The target is a bacterial helix-turn-helix type 11 domain-containing protein.

Target sequence: MTRRSQRAFFRKIYLAWLIDNGRHNLRTLQEKTGMPRRTLQDSLKDLEDIGIRCIFEQSNGERNNCGLYRVMDWGPIRRSWVRSNLLLLKEELEQ

Starting antibody Fv, numbered sequentially along each chain: VH: EVQLVQSGAEVKKPGASVKVSCKASGYTFKRYDIYWVRQAPGQGLEWIGEIDPSNGYTNFNEKFKSRATLTVDTSTSTAYLELSSLRSEDTAVYYCARGIDLSYWGQGTLVTVSS VL: DIQMTQSPSSLSASVGDRVTITCKASQNVISYLAWFQQKPGKAPKGLIRSAKTLESGVPSRFSGSGSGTDFTLTISSLQPEDFATYYCQQSSLFTVTFGQGTKVEIK

Folding the sequences together gives this model.
Amino acid sequence: MTRRSQRAFFRKIYLAWLIDNGRHNLRTLQEKTGMPRRTLQDSLKDLEDIGIRCIFEQSNGERNNCGLYRVMDWGPIRRSWVRSNLLLLKEELEQ
Amino acid sequence: EVQLVQSGAEVKKPGASVKVSCKASGYTFKRYDIYWVRQAPGQGLEWIGEIDPSNGYTNFNEKFKSRATLTVDTSTSTAYLELSSLRSEDTAVYYCARGIDLSYWGQGTLVTVSS
Amino acid sequence: DIQMTQSPSSLSASVGDRVTITCKASQNVISYLAWFQQKPGKAPKGLIRSAKTLESGVPSRFSGSGSGTDFTLTISSLQPEDFATYYCQQSSLFTVTFGQGTKVEIK
Repeated sequence: MTRRSQRAFFRKIYLAWLIDNGRHNLRTLQEKTGMPRRTLQDSLKDLEDIGIRCIFEQSNGERNNCGLYRVMDWGPIRRSWVRSNLLLLKEELEQ
Repeated sequence: EVQLVQSGAEVKKPGASVKVSCKASGYTFKRYDIYWVRQAPGQGLEWIGEIDPSNGYTNFNEKFKSRATLTVDTSTSTAYLELSSLRSEDTAVYYCARGIDLSYWGQGTLVTVSS
Repeated sequence: DIQMTQSPSSLSASVGDRVTITCKASQNVISYLAWFQQKPGKAPKGLIRSAKTLESGVPSRFSGSGSGTDFTLTISSLQPEDFATYYCQQSSLFTVTFGQGTKVEIK
């Protein structure tokens, strides 16, 4: 795995963890991560490539926000590993 | 002090199911994953899977994924492993352990599967 | 799947001996490797986490070294209570795998 591919991979893992552990739409993820909007959108779309199923779920009672992301399935990826390695993952995002 | 106390030994026939309990005390139950590991007689350790008590999310060793079910009851701070379609090779001591580094273990539950 | 291979499978040693046990991972596990001690009829006990970090209450005669694929547990001066089986364990993004164990017996 190339160094650029590794960073992209860890970025996707970290985004999934944020979504799974908070209430996030695109704006709040930008605020939390500082990522350019296009990079963030591409990373969210590409979660499927690493086996993570993530959807945008419309909230019936939250008209102003229109919805939130939700992790439906982590696939083969262990959440306990992600929790233990958050510092590593965050560093890859903040390069 | 952190304790994980497991249910007693079980004797089962092939094809049956077993449910082992693991009651945690001495820490905030939702804060740590619960791992399940087994050890067949005279053999090494084998990871079965894990569960996050805060949301019920699980990960499994593929070997067990079709037959193992992990659950928690947060009101009693208790984790459960259910293993179905038992075979003689499932005879083992079953352990629960507190993640992340497996620092605290239950005493083990012997499950014997014999025809 | 990541396979963890320990060497030797067993050894005989005397009190006071320096004992070295190795663990080889089939893939790079960085430093996400732990060592456990298990005595007959007992649950495993954590000794070392993150390849080198002693767990609380573990005597300083135990040490861990290595990174990547090759790891070593060393007992600098074997004591009577150290006769046990030792396991390495990796924890990766996808799986948890244990080595097959190394039994340390009285010579």

Every structure and binding effect described here is a computational prediction, not a measurement.

Where heavy-chain N55->D and I100->T are made, predicted affinity is roughly preserved. D55 turns a glancing contact into a salt bridge with target R79, and T100 settles against target S80 and S84. Heavy-chain Y57, however, loses its hydrogen bond to the backbone of target W74, which may offset the gains. The starting design remains the template, the best design so far, on which each trial builds.

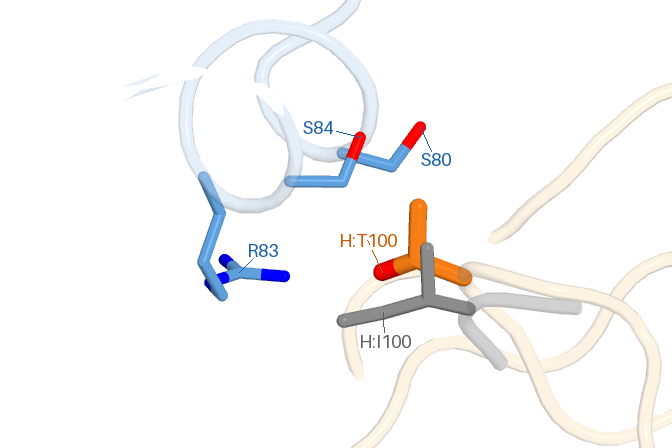
Heavy-chain I100->T beside target S80, R83 and S84, with the old side chain gray, the new one orange and the target blue. Dashes in these pictures mark polar contacts in a single prediction; the text goes by what most predictions agree on, which may be fewer bonds.

Predicted binding after heavy-chain D52->Y and Y57->S is about the same. Y52 rests against target R79 but gives up the aspartate's salt bridges to target R79 and R83, while S57 keeps contact with target W74 and lets go of D73 and R79. Heavy-chain D33 switches its salt bridge from target R83 to R79, perhaps compensating. The template is unchanged.

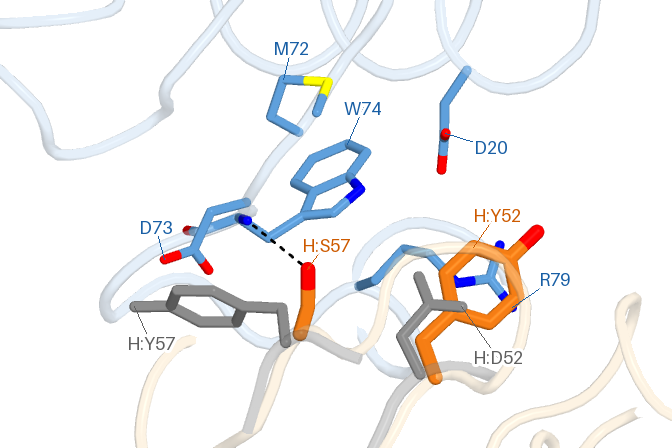
Heavy-chain Y57->S and D52->Y near target D73, W74 and R79, with the old binder laid onto the new pose.

Here is the prediction for heavy-chain Y35->L and D52->V: binding is down. Y35 hydrogen-bonds to target R78 and S80, whereas leucine has no hydroxyl and finds no lasting contact. V52 touches target R79 without pairing with its charge, and heavy-chain positions 33 and 52 no longer bridge to target R83. Since the previous trial tolerates losing D52, Y35 is the likelier cause. Neither replacement is kept.

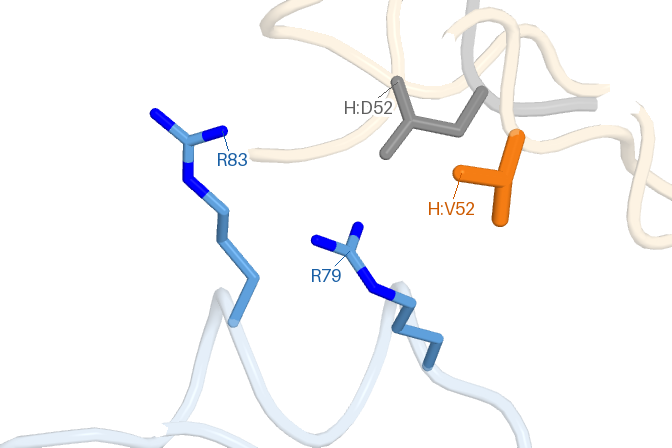
Heavy-chain D52->V beside target R79 and R83.

Where light-chain S92->N is made, modelled affinity climbs. Serine and asparagine both hydrogen-bond to target R78 through their backbone, so the contacts do not explain the gain. N92 enters the template.

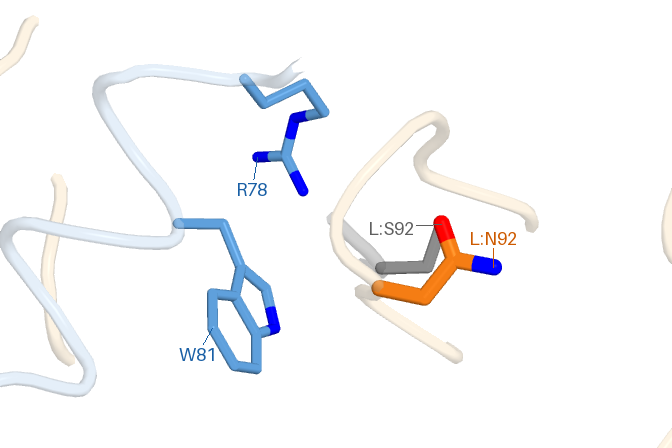
Light-chain S92->N beside target R78 and W81.

Binding after heavy-chain D33->E and light-chain L93->V is computed to be much the same. E33 retains the salt bridge to target R83, though it and heavy-chain Y35 stop hydrogen-bonding to target S80. V93 keeps leucine's contacts with target F9, W81 and the R78 backbone, and adds I77. Gains and losses may cancel, and the template stands.

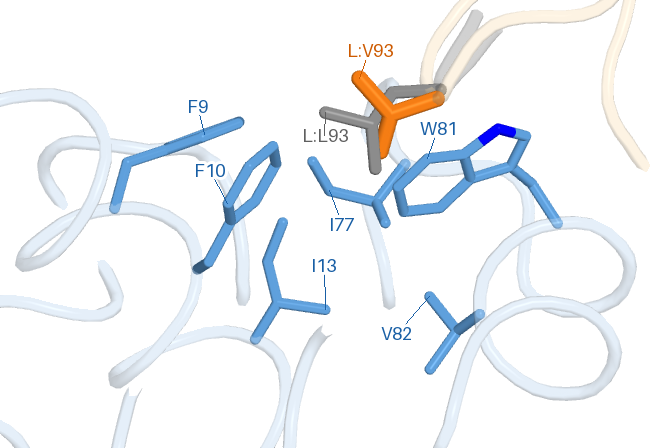
Light-chain L93->V among target F9, I77 and W81.

For heavy-chain D33->E alone, the prediction is that binding is sharply down. The pose shifts: E33 leaves target R83 for the backbone of R79 and S80, and heavy-chain W47 comes off target R78. Set beside the previous trial, this suggests that the longer acid's fit depends on the rest of the interface. The template keeps D33.

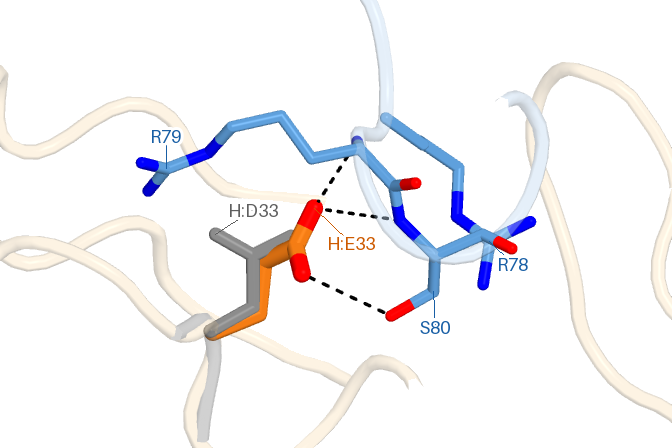
Heavy-chain D33->E near target R78, R79 and S80, with the old binder laid onto the new pose.

Where light-chain Y32->H and L93->H are made, predicted affinity falls steeply. In the template, Y32 lies against target W81 and L88, and L93 against target F9 and W81. The variant cannot be placed reliably, so its contacts are unknown, but histidine may be too polar for this hydrophobic patch. Both replacements are dropped.

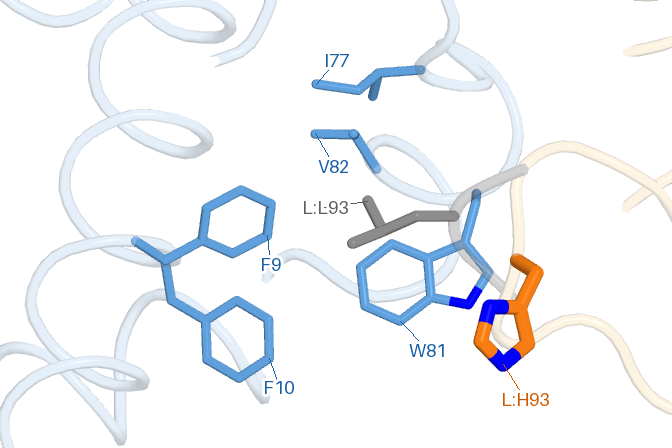
Light-chain L93->H near target F9, I77 and W81, overlaid on the template's pose.

Modelled binding after heavy-chain Y57->K and light-chain Y32->L is much weaker. L32 still touches target W81 and L88. K57 trades tyrosine's contacts with target D73, W74 and R79 for a hydrogen bond to the target G75 backbone. Losing the ring and adding positive charge near an arginine plausibly hurts, though the trial does not separate the replacements. The template stays.

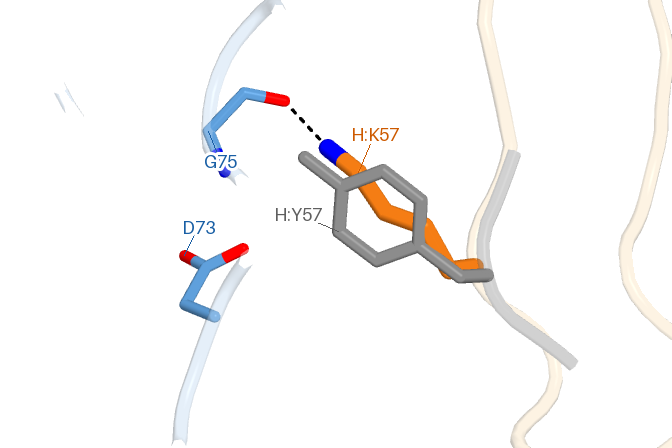
Heavy-chain Y57->K near target D73 and G75, with the old binder laid onto the new pose.

Here is the computed call for light-chain Y32->L and L93->N: binding is far down. No dependable complex emerges. Asparagine is close to leucine in size but polar, and probably suits target F9 and W81 poorly. Y32->L also appears in the previous trial and may share the blame. Neither is carried forward.

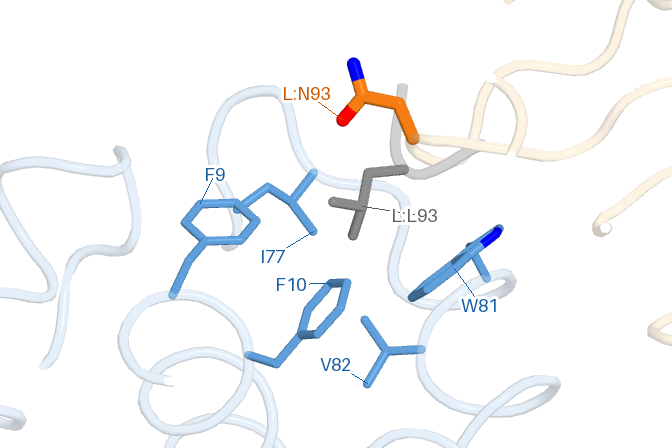
Light-chain L93->N near target F9, I77 and W81, overlaid on the template's pose.

Where heavy-chain N55->D and light-chain L93->V are made, expected affinity climbs. D55 forms a salt bridge with target R79, the branched V93 adds contact with target I77, and light-chain F94 reaches target F9. These gains apparently outweigh the hydrogen bonds lost from heavy-chain R31 to target R83 and from heavy-chain Y57 to target D73. Each replacement has appeared in a neutral pair, so neither earns sole credit. Both join the template.

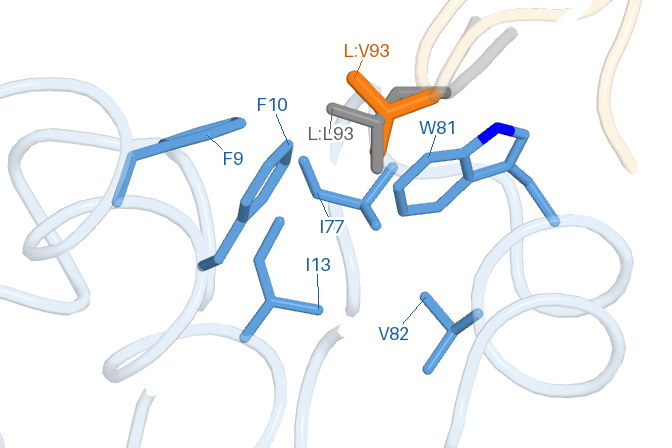
Light-chain L93->V among target F9, I13, I77 and W81.

Predicted binding after heavy-chain D33->K and light-chain F94->M is far weaker, with no trustworthy placement on the target. Lysine puts a positive charge where D33 pairs with target R83, and methionine removes the ring lying against target F9, P76 and I77. Either could be responsible, and both are discarded.

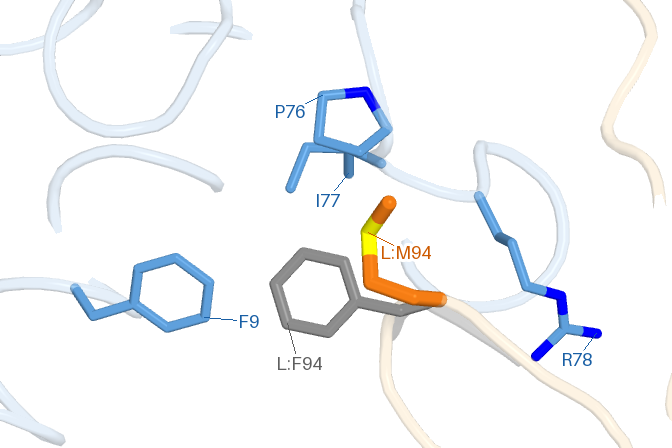
Light-chain F94->M near target F9, P76 and I77, overlaid on the template's pose.

The prediction for heavy-chain D52->K and light-chain I30->L has binding heavily down, and the bound arrangement is uncertain. I30 only grazes target Q6, whereas D52 bridges to target R79 and R83. A neutral tyrosine at heavy-chain 52 is tolerated in an earlier pair, so repulsion of the lysine is a likelier explanation than lost salt bridges alone. The template holds.

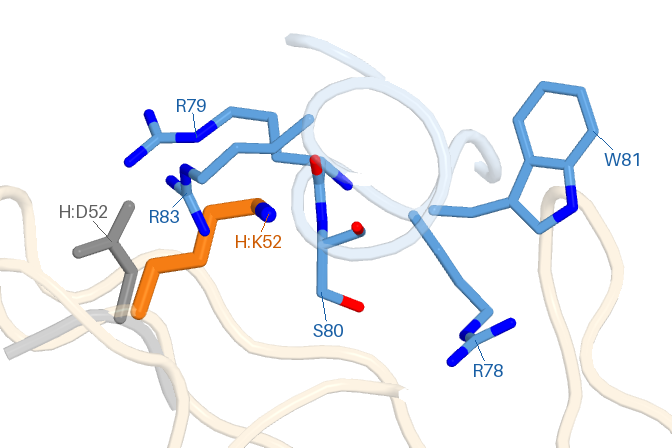
Heavy-chain D52->K near target R79 and R83, overlaid on the template's pose.

Where heavy-chain E50->T is made, computed affinity plunges, and no convincing complex forms. E50 makes a salt bridge with target R78 and a hydrogen bond with target S80. Threonine is shorter and uncharged, so this lone replacement suggests that glutamate's reach, charge or both are needed. E50 stays.

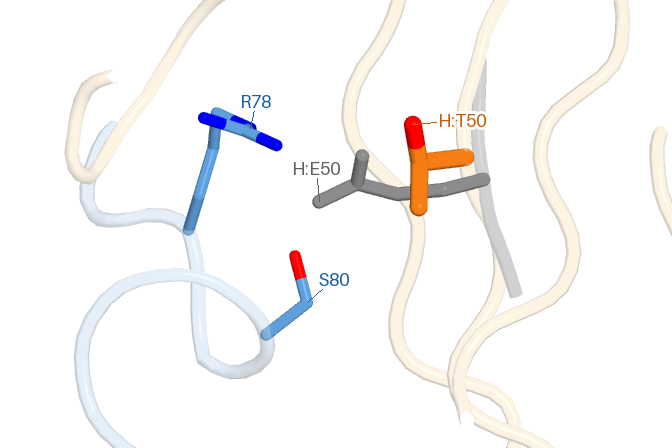
Heavy-chain E50->T near target R78 and S80, overlaid on the template's pose.

Binding after heavy-chain D33->V and D55->E is predicted to be about the same. E55 maintains the salt bridge to target R79. V33 still sits against target S80 but cannot pair with R83, and heavy-chain Y35 loses its hydrogen bond to target S80. An acid at heavy-chain 33 thus seems dispensable in this setting. The template is unchanged.

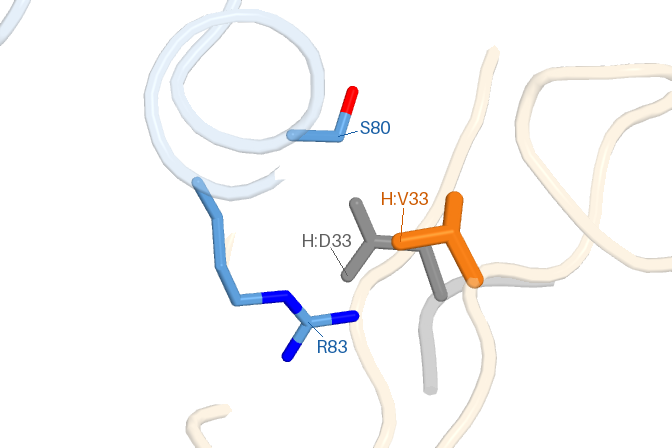
Heavy-chain D33->V beside target S80 and R83.

Here is the modelled call for heavy-chain D33->E and I100->P: binding is up. E33 keeps aspartate's contacts with target S80 and R83, and P100, like isoleucine, only brushes target S84. Heavy-chain E50 gains packing against target R78, while light-chain Y32 leaves target W81. Proline may stiffen its loop favorably, but the contacts offer no clear explanation. The template takes both replacements.

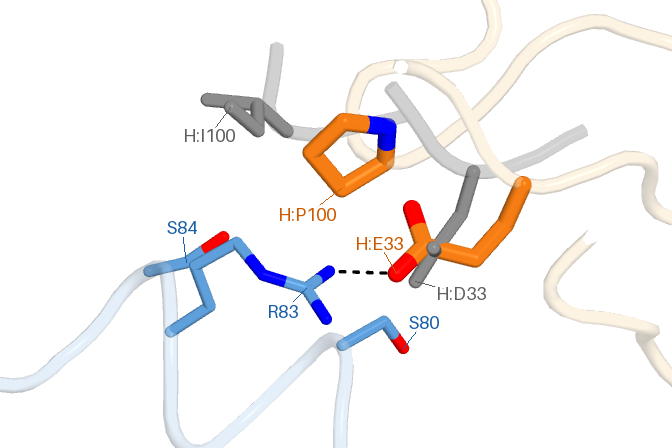
Heavy-chain D33->E and I100->P beside target S80, R83 and S84.

Expected binding after heavy-chain P100->L and light-chain N92->V is much weaker. The contacts do not show why: L100 rests against target S84, V92 keeps its backbone hydrogen bond to target R78, and light-chain Y32 regains target W81. Loop shape may matter, since proline and asparagine have different backbone preferences from their substitutes. The template retains P100 and N92.

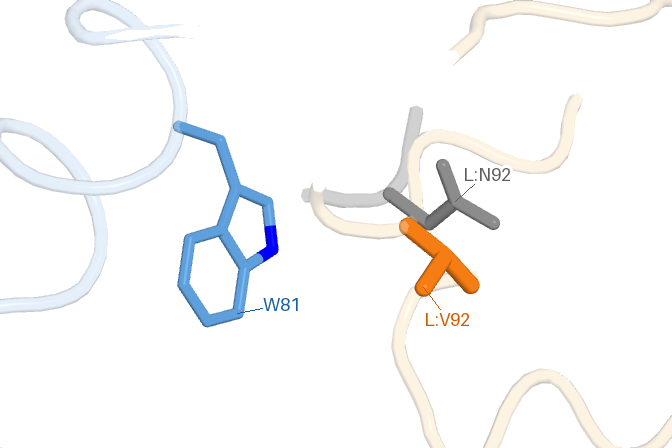
Light-chain N92->V beside target W81.

For light-chain N92->S and V93->L, the computed verdict is that binding is down. These starting residues preserve the backbone hydrogen bonds to target R78, but L93 touches target I13 instead of I77, and light-chain F94 loses target F9. Valine may fit the patch better, although the earlier gain from S92->N suggests that undoing it also costs something. The template stands.

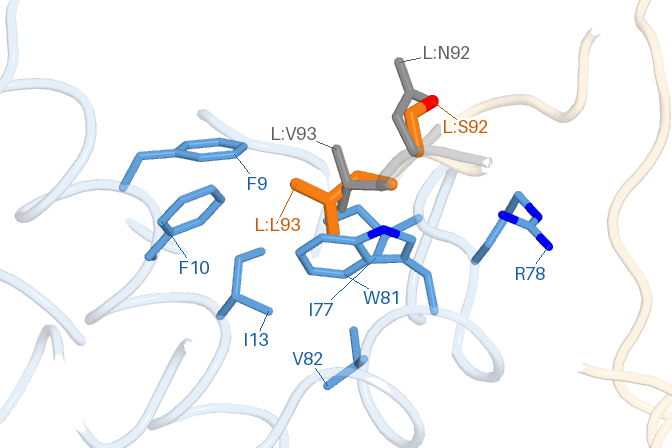
Light-chain V93->L and N92->S among target F9, I13, I77, R78 and W81.

The best design overall carries heavy-chain D33->E, N55->D and I100->P with light-chain S92->N and L93->V. It is predicted to bind far better than the start, with a confidently modelled interface.

Final sequence: VH: EVQLVQSGAEVKKPGASVKVSCKASGYTFKRYEIYWVRQAPGQGLEWIGEIDPSDGYTNFNEKFKSRATLTVDTSTSTAYLELSSLRSEDTAVYYCARGPDLSYWGQGTLVTVSS VL: DIQMTQSPSSLSASVGDRVTITCKASQNVISYLAWFQQKPGKAPKGLIRSAKTLESGVPSRFSGSGSGTDFTLTISSLQPEDFATYYCQQSNVFTVTFGQGTKVEIK

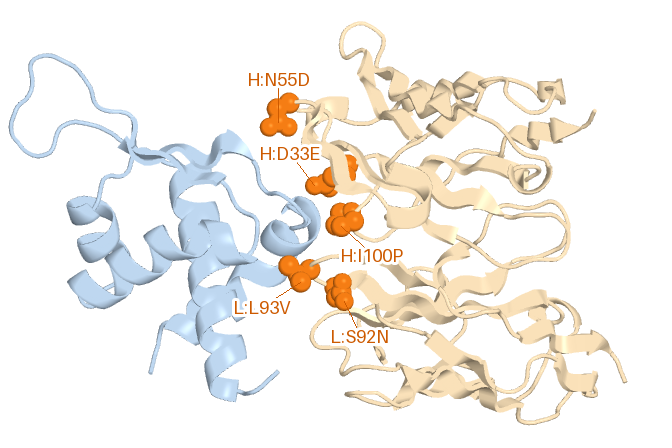
The whole final complex, with the target pale blue, the binder pale orange and side chains that differ from the start as orange spheres.

The predictions favor a binder that meets target R78, R79 and R83 with acids and hydrogen-bonding groups. Target R78 is central: heavy-chain E50 supplies the countercharge, supported by heavy-chain Y35, W47 and N59 and light-chain positions 91 to 93. Acids at heavy-chain 33, 52 and 55 pair with target R79 and R83, though neutral residues there are sometimes tolerated and glutamate at 33 depends on context.

The hydrophobic patch around target F9, I77 and W81 favors nonpolar partners, best supplied here by light-chain V93 and F94. Light-chain N92 and, alongside E33, heavy-chain P100 are also favored, possibly for loop shape.

The predictions argue most directly against a short, neutral residue at heavy-chain 50. On the less certain evidence of paired replacements, they also disfavor lysine at heavy-chain 33, 52 or 57, polar side chains at light-chain 93, and giving up heavy-chain Y35 or light-chain Y32 or F94.